# Minibinder mutants against a Streptomyces transcriptional activator domain

The target is a bacterial transcriptional activator domain-containing protein from Streptomyces.

Target sequence: MAAVGAALAHYRGPFAQGGGYLWADTVREHLGMKATDAALRLARQAEQVEASPRERDAVLTLLEHLGAIHPDHERLAQHAIRLYQACGRNDAARHTYTRLARHLSDLGLEPEPATQALNTPRTRQTR

Starting binder: MSSEEFEKMYDELMEMLEKGKNLEEAYEAAEILFIKALESGNALNAVKAIKLVEKLREKIDEQ

Computed backbone of the complex, before any changes:
């Protein structure tokens, strides 16, 4: 309880006592950006040769969670696709791409060329 | 955040979940725990925290 209470007091301080709804929204937006940046860092680490399968699975879980929150975020999707492909999970990689493309299409957009290239067969001459 | 600090907060939040006590506070604290685990570079702990957030969400929605 003490650790939980200290954490909540730190984040709830001024805005929890009527510091304004707008201030609370700004703090949550900033925390969401921090979480996304940290997850992208972890994804780059999980793509390296020394990453264990367990670490890669954990990062994929994180990317799926954040991708549900930010369905149009191409960088999150790109990393998930690459990690799925590295694990031999090509159906999951294709589903991830299709989900991103659908959400972008709802905005009148299409995936950037680098993202589209990930959706082609990987045994390709990538040069 | 050290692994010891994570486990202490995680255990406190699990107790709150099991007792059904202060669930909204626990939910917010679990989100903070998730972010801190991510910032520490600990993917396994971040996954534990996210699963806890999901369980707390489910428990709250039962109300």
């Amino acid at each position: 309880m003490a650790a939980v209470g200290a954490a909540l007091a730190h984040y709830r301080g001024p805005f929890a006592q009527g510091g304004g709804y707008l201030w609370a929204d700004t703090v949550r937006e900033h925390l969401g950006m921090k979480a996304t940046d940290a997850a992208l860092r972890l994804a780059r680490q999980a793509e390296q040769v020394e990453a264990s399968p367990r670490e890669r699975d954990a990062v994929l879980t994180l990317l799926e969670h954040l991708g549900a929150i930010h369905p149009d975020h191409e960088r999150l999707a790109q990393h998930a696709i690459r990690l799925y492909q590295a694990c031999g999970r090509n159906d999951a990689a294709r589903h991830t791409y299709t989900r991103l493309a659908r959400h972008l299409s709802d905005l009148g957009l299409e995936p950037e060329p680098a993202t589209q290239a990930l959706n082609t067969p990987r045994t390709r001459q990538t040069r | 955040m050290s692994s010891e600090e994570f486990e202490k907060m995680y255990d406190e939040l699990m107790e709150m979940l099991e007792k059904g006590k202060n669930l909204e506070e626990a939910y917010e604290a679990a989100e903070i725990l998730f972010i801190k685990a991510l910032e520490s570079g600990n993917a396994l702990n971040a996954v534990k925290a996210i699963k806890l957030v999901e369980k707390l969400r489910e428990k709250i929605d039962e109300q």

All structures and binding outcomes here are computed, not measured.

## 1. Positions 28 and 34

Q: How does p.Glu28Leu + p.Phe34Met, in the binder's second helix, compare with the starting design, our first reference?

A: Predicted affinity falls, so the reference stays. Binder residue 28 trades a salt bridge with target Arg12 for packing on Leu8. Phe34 lies against target His65 and Leu66, whereas methionine only grazes Ala35 and His65. Losing the broad aromatic face may be the cost, but neither change is isolated.

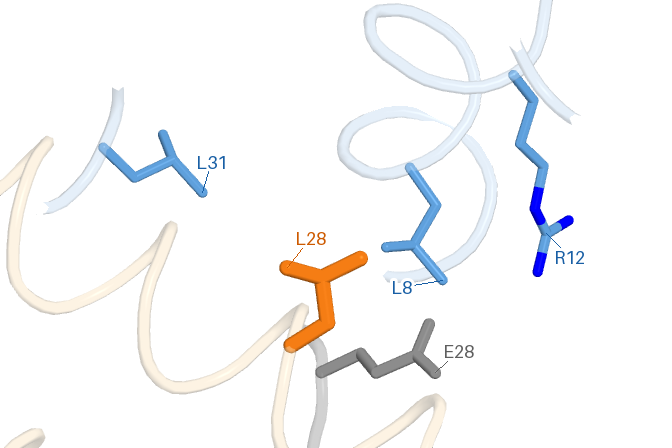
p.Glu28Leu near target Leu8, Arg12 and Leu31, with the old side chain gray, the new one orange and target residues blue. Only one of the repeated predictions is pictured each time, with dashes for its possible hydrogen bonds; some don't hold up in repeat predictions, and the text doesn't count them.

## 2. Positions 39 and 43

Q: What does p.Glu39Arg + p.Ala43Gly do?

A: Predicted affinity falls sharply, and the mutant has no reliable pose. Binder Glu39 pairs with target Lys34, which arginine would be expected to repel. Glycine may also loosen the third helix, where Ala43 lightly touches the target. Either could contribute.

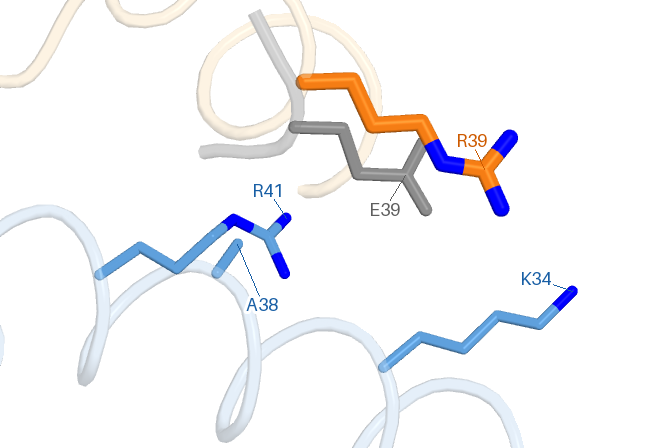
p.Glu39Arg beside target Lys34, Ala38 and Arg41.

## 3. Position 27

Q: How does p.Tyr27Trp, in the second helix, fare?

A: It lowers predicted affinity. Neither ring makes lasting contact with the target. The salt bridge from binder Glu31 to target Arg28 disappears, so the effect may be indirect.

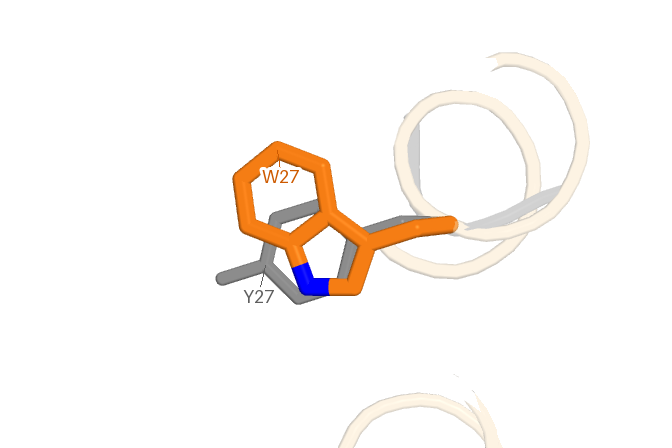
p.Tyr27Trp, with no target residue near enough to draw.

## 4. Positions 44 and 47

Q: What follows from p.Leu44Tyr + p.Val47Leu in the third helix?

A: Predicted affinity falls. Tyr44 keeps leucine's contact with target Arg54 and adds Ala58, while Leu47 meets the same target residues as valine: Ala58, Thr61 and Leu62. Target His65 gains a hydrogen bond from binder Glu54 but loses its packing with Phe34. The larger side chains may shift how the helices sit.

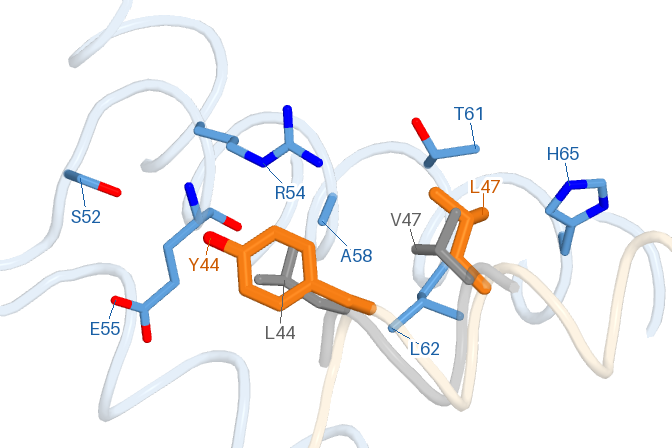
p.Leu44Tyr + p.Val47Leu near target Arg54, Ala58, Thr61 and Leu62.

## 5. Position 35

Q: What is the effect of p.Ile35Leu in the second helix?

A: Predicted affinity rises, and this mutant becomes the reference. Isoleucine rests on target Leu31; leucine instead packs on Lys34 and Ala35, and binder Phe34 now reaches target Leu62. The two side chains are equal in size and both hydrophobic, so branching farther from the backbone probably gives a better fit.

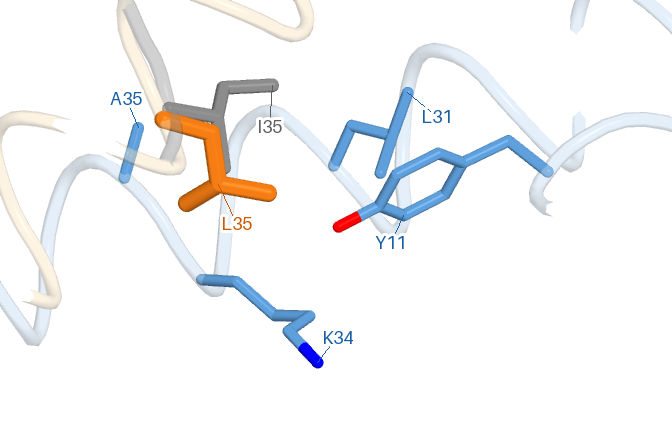
p.Ile35Leu among target Tyr11, Leu31, Lys34 and Ala35.

## 6. Positions 31 and 54

Q: With Leu35 carried forward, how does p.Glu31Met + p.Glu54Val perform?

A: There is a steep fall in predicted affinity. Binder Glu31 forms a salt bridge with target Arg28, and methionine finds no stable partner. Residue 54 only brushes target His65, before and after. The lost charge pair is a plausible cause, though it is not tested alone.

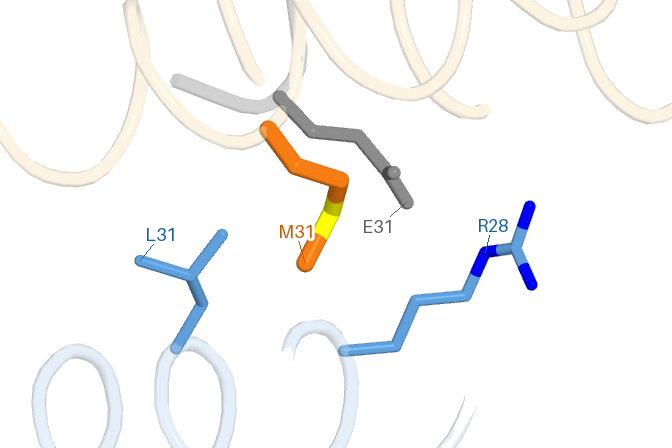
p.Glu31Met near target Arg28 and Leu31.

## 7. Position 13

Q: What happens with p.Leu13Phe in the first helix?

A: Predicted affinity holds about level, and the reference is kept. Leucine packs on target Val4, while phenylalanine has no persistent contact. Binder Glu12 also lets go of Val4, and Glu28 of target Arg12, as Glu54 gains a hydrogen bond to target His65. The lost contacts appear dispensable or compensated.

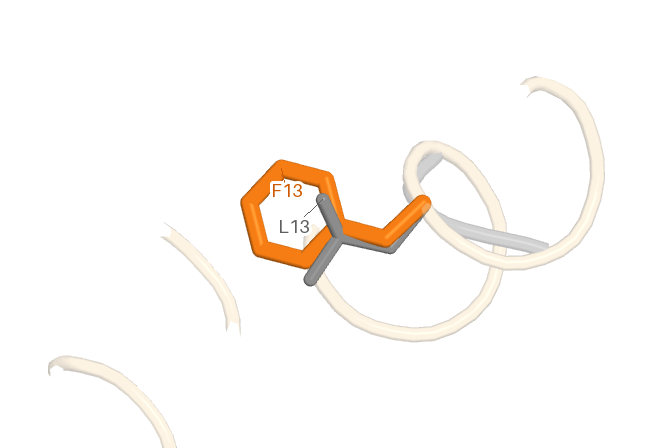
p.Leu13Phe, with the old binder laid onto the new pose and no target residue near enough to draw.

## 8. Positions 25 and 35

Q: How does p.Glu25Leu + p.Leu35Tyr compare?

A: Predicted affinity falls a long way. Leu25 packs on target Leu8, where glutamate only skims Leu8 and Arg12. Tyr35 keeps target Lys34 but exchanges Ala35 for Leu31, and binder Phe34 loses target Leu62. The ring may be too bulky, though removing a negative charge near Arg12 could also matter.

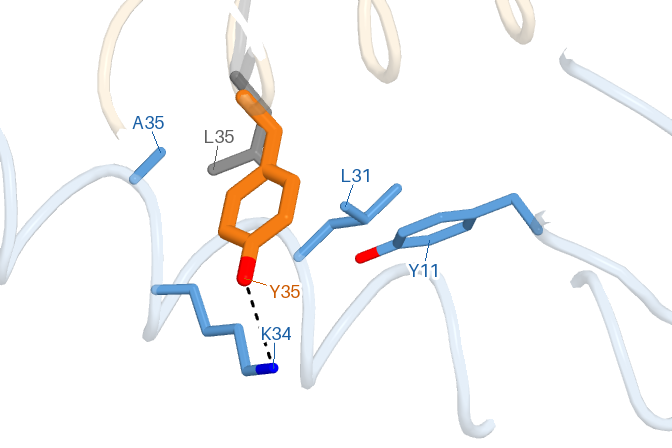
p.Leu35Tyr among target Tyr11, Leu31, Lys34 and Ala35.

## 9. Position 38

Q: What does p.Leu38Ile, in the second helix, do?

A: It leaves predicted affinity essentially unchanged and is not kept. Isoleucine retains leucine's packing on target Ala35 and Ala39 and adds Ala38, Leu42 and Leu62, while binder Phe34 loses Leu62. This nonpolar patch seems to accept either shape, and touching more residues brings no clear gain.

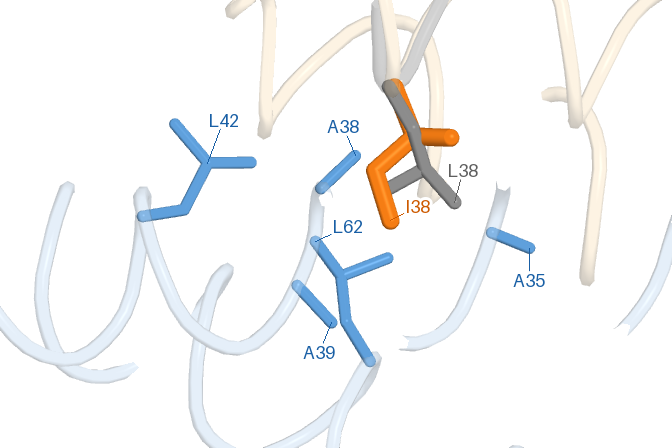
p.Leu38Ile against target Ala35, Ala38, Ala39, Leu42 and Leu62.

## 10. Positions 9 and 46

Q: What comes of p.Met9Leu + p.Ala46Arg, in the first and third helices?

A: Predicted affinity falls heavily, and the binder adopts a different pose. Met9 packs on target Ala7, which leucine hardly reaches. Ala46 sits against target Leu62, whereas arginine forms a salt bridge with Asp72. A long, charged side chain probably fits poorly in alanine's nonpolar spot, but the changes are not separated.

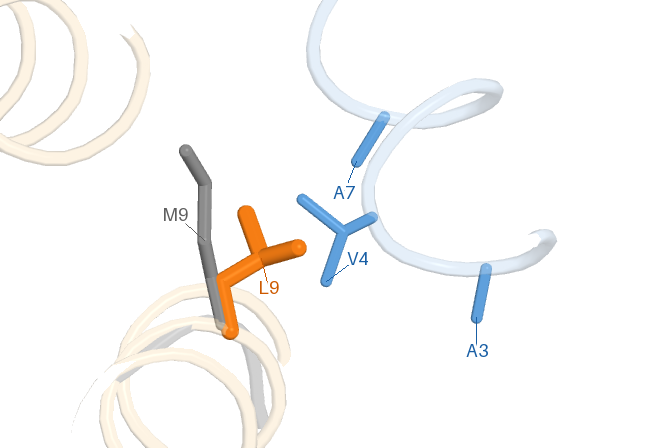
p.Met9Leu near target Ala3, Val4 and Ala7, with the old binder laid onto the new pose.

## 11. Position 35

Q: How does p.Leu35Gln fare?

A: This single change brings a large fall in predicted affinity. Glutamine gives up packing on target Lys34 and Ala35 and rests on Leu31, and new contacts elsewhere do not compensate. Its polar amide is probably ill suited to a site lined by alanine, leucine and the hydrocarbon stem of lysine.

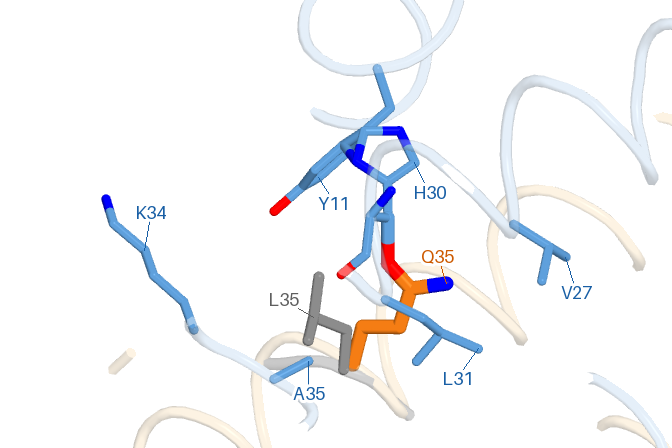
p.Leu35Gln near target Tyr11, Leu31, Lys34 and Ala35.

## 12. Positions 31 and 50

Q: What is the result of p.Glu31Ile + p.Ile50Val?

A: Predicted affinity falls markedly. Like methionine, isoleucine at binder position 31 loses the salt bridge to target Arg28 and puts nothing in its place. In the third helix, shortening Ile50 to valine keeps target His65 but gives up Leu62. Binder Glu12 and Met16 also lose contacts at the start of the target chain. Both changes could be costly.

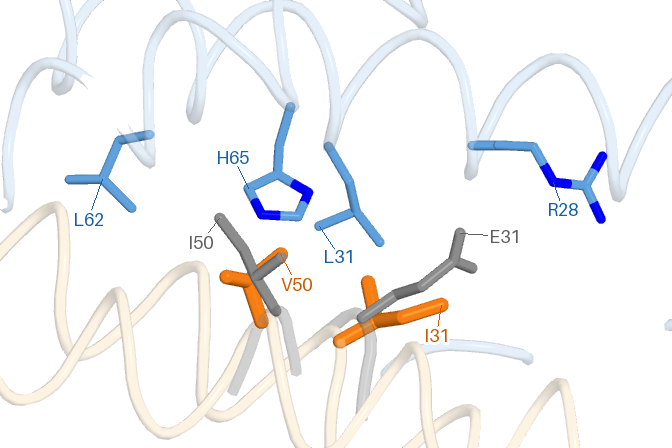
p.Glu31Ile + p.Ile50Val with target Arg28, Leu31, Leu62 and His65.

## 13. Positions 27 and 50

Q: How does p.Tyr27Trp + p.Ile50Met perform?

A: Predicted affinity rises, making this mutant the new reference. Tyr27 just grazes target Arg28, and tryptophan has no regular contact. Residue 50 keeps target His65 and moves from Leu62 to Thr61, while binder Leu38 picks up Leu62. Methionine's flexible chain may suit this surface. Since Trp27 alone lowered predicted affinity in the starting design, Met50 is the likelier contributor, though it is not tested by itself.

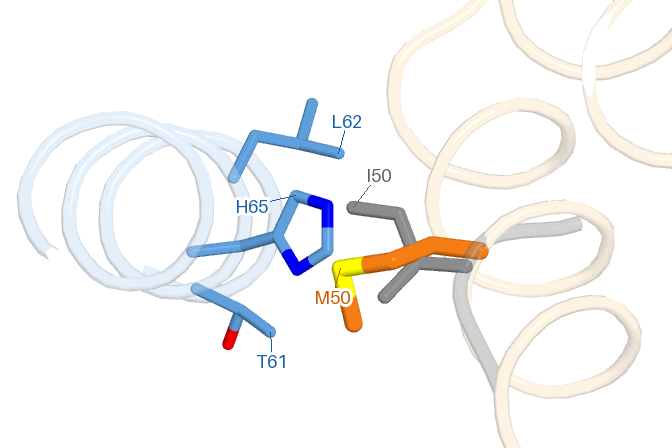
p.Ile50Met beside target Thr61, Leu62 and His65.

## 14. Positions 27 and 28

Q: The reference now carries Trp27, Leu35 and Met50. What does p.Trp27Tyr + p.Glu28Leu do to it?

A: Predicted affinity barely moves, so the reference stands. The restored tyrosine packs on target Arg28, and Leu28 again swaps the Arg12 salt bridge for target Leu8. That bridge seems replaceable, which casts more suspicion on the Phe34 change in mutant 1, although the backgrounds differ.

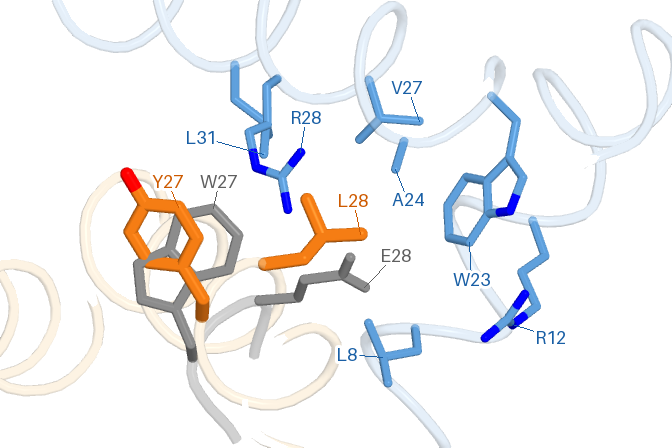
p.Trp27Tyr + p.Glu28Leu near target Leu8, Arg12, Trp23 and Arg28.

## 15. Position 28

Q: What about p.Glu28Asp?

A: Predicted affinity stays about the same, and the change is not adopted. The shorter acid leaves target Arg12, pairs with Arg28 and packs on Trp23. With another arginine nearby, one salt bridge can apparently stand in for the other.

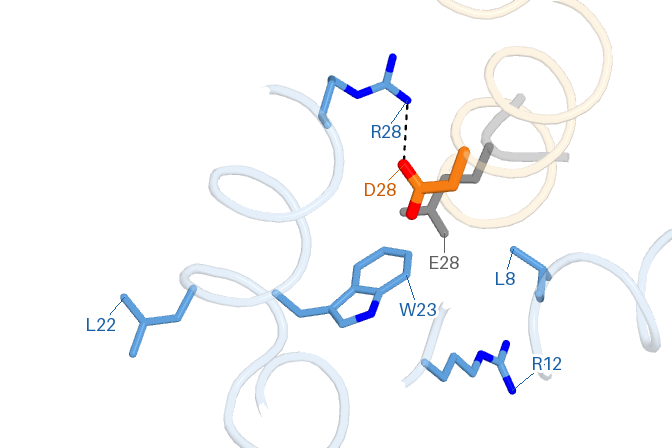
p.Glu28Asp near target Arg12, Trp23 and Arg28.

## 16. Position 43

Q: What effect does p.Ala43Ser have?

A: It makes little difference to predicted affinity, and alanine stays. Both side chains lightly touch target Leu42, Ala58, Val59 and Leu62, with serine also brushing Glu55. Such loose contact presumably leaves room for a small hydroxyl group.

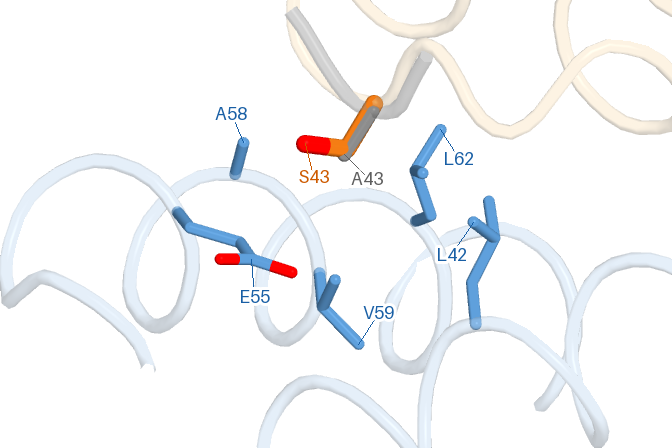
p.Ala43Ser near target Leu42, Glu55, Ala58, Val59 and Leu62.

## 17. Positions 25 and 47

Q: How does p.Glu25Leu + p.Val47Ala compare?

A: Predicted affinity falls far below that of the reference. Leu25 keeps target Leu8 but loses the salt bridge Glu25 makes with Arg12 in this reference. Ala47 retains target Ala58 but no longer reaches Thr61 or Leu62, and binder Phe34 comes off target His65. A packing gap and a lost charge pair are both credible causes.

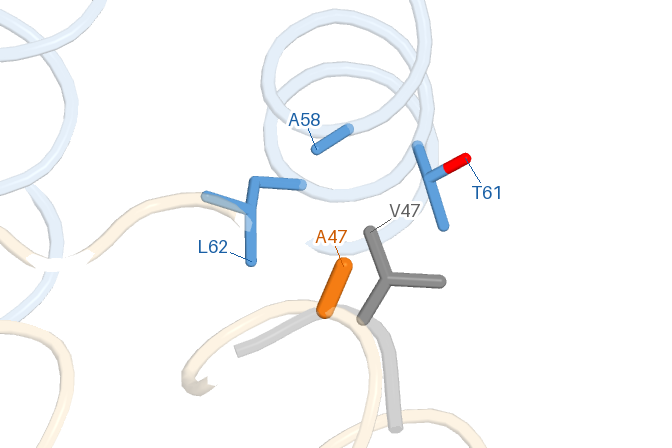
p.Val47Ala facing target Ala58, Thr61 and Leu62.

## 18. Position 12

Q: What happens with p.Glu12Asn in the first helix?

A: Predicted affinity is roughly unchanged, and the reference remains. Glutamate packs on target Ala2 and Val4 and hydrogen-bonds to the backbone of Ala3 and Val4. Asparagine keeps none of this, and binder Phe34 loses target His65. The contacts do not explain why these losses cost so little.

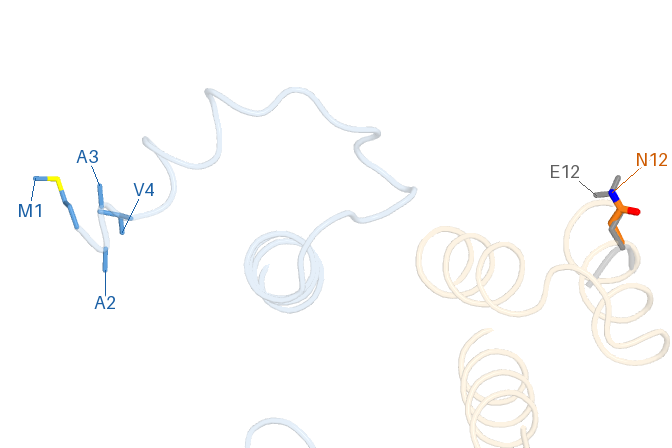
p.Glu12Asn near target Met1, Ala2, Ala3 and Val4.

## The best design

Mutant 13 is the best overall, differing from the start by p.Tyr27Trp + p.Ile35Leu + p.Ile50Met. Its predicted affinity is far higher than the starting design's, and its interface is modelled with confidence.

Final binder: MSSEEFEKMYDELMEMLEKGKNLEEAWEAAEILFLKALESGNALNAVKAMKLVEKLREKIDEQ

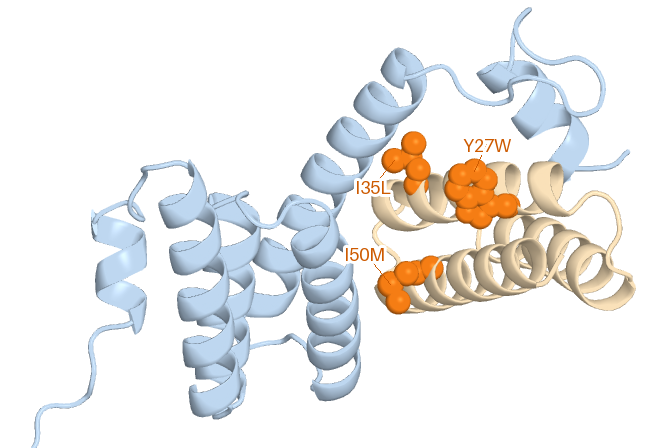
The final complex, with the target pale blue, the binder pale orange and side chains that differ from the start as orange spheres.

## What this target wants

The predictions favor a closely fitted hydrophobic surface on the binder's second and third helices. The clearest preference is leucine at 35, against target Lys34 and Ala35, over isoleucine and especially glutamine. Binder Phe34, leucine or isoleucine at 38, a small Ala46 and a medium-sized Val47 gather around target Leu62, with Met50 alongside on Thr61 and His65. The support for residues 34, 46, 47 and 50 comes from paired changes and is less certain.

Around this core, the predictions favor keeping binder Glu25, Glu31 and Glu39, near target Arg12, Arg28 and Lys34 respectively. Every mutant replacing one has much lower predicted affinity, though each carries another change, and only Glu25 shows its salt bridge in the final model. Binder positions 12, 13, 28 and 43 each tolerate at least one substitution.

The predictions argue against a polar side chain at binder position 35 and, more tentatively, against an aromatic ring there, arginine at 39 or 46, and shorter side chains at 47 or 50.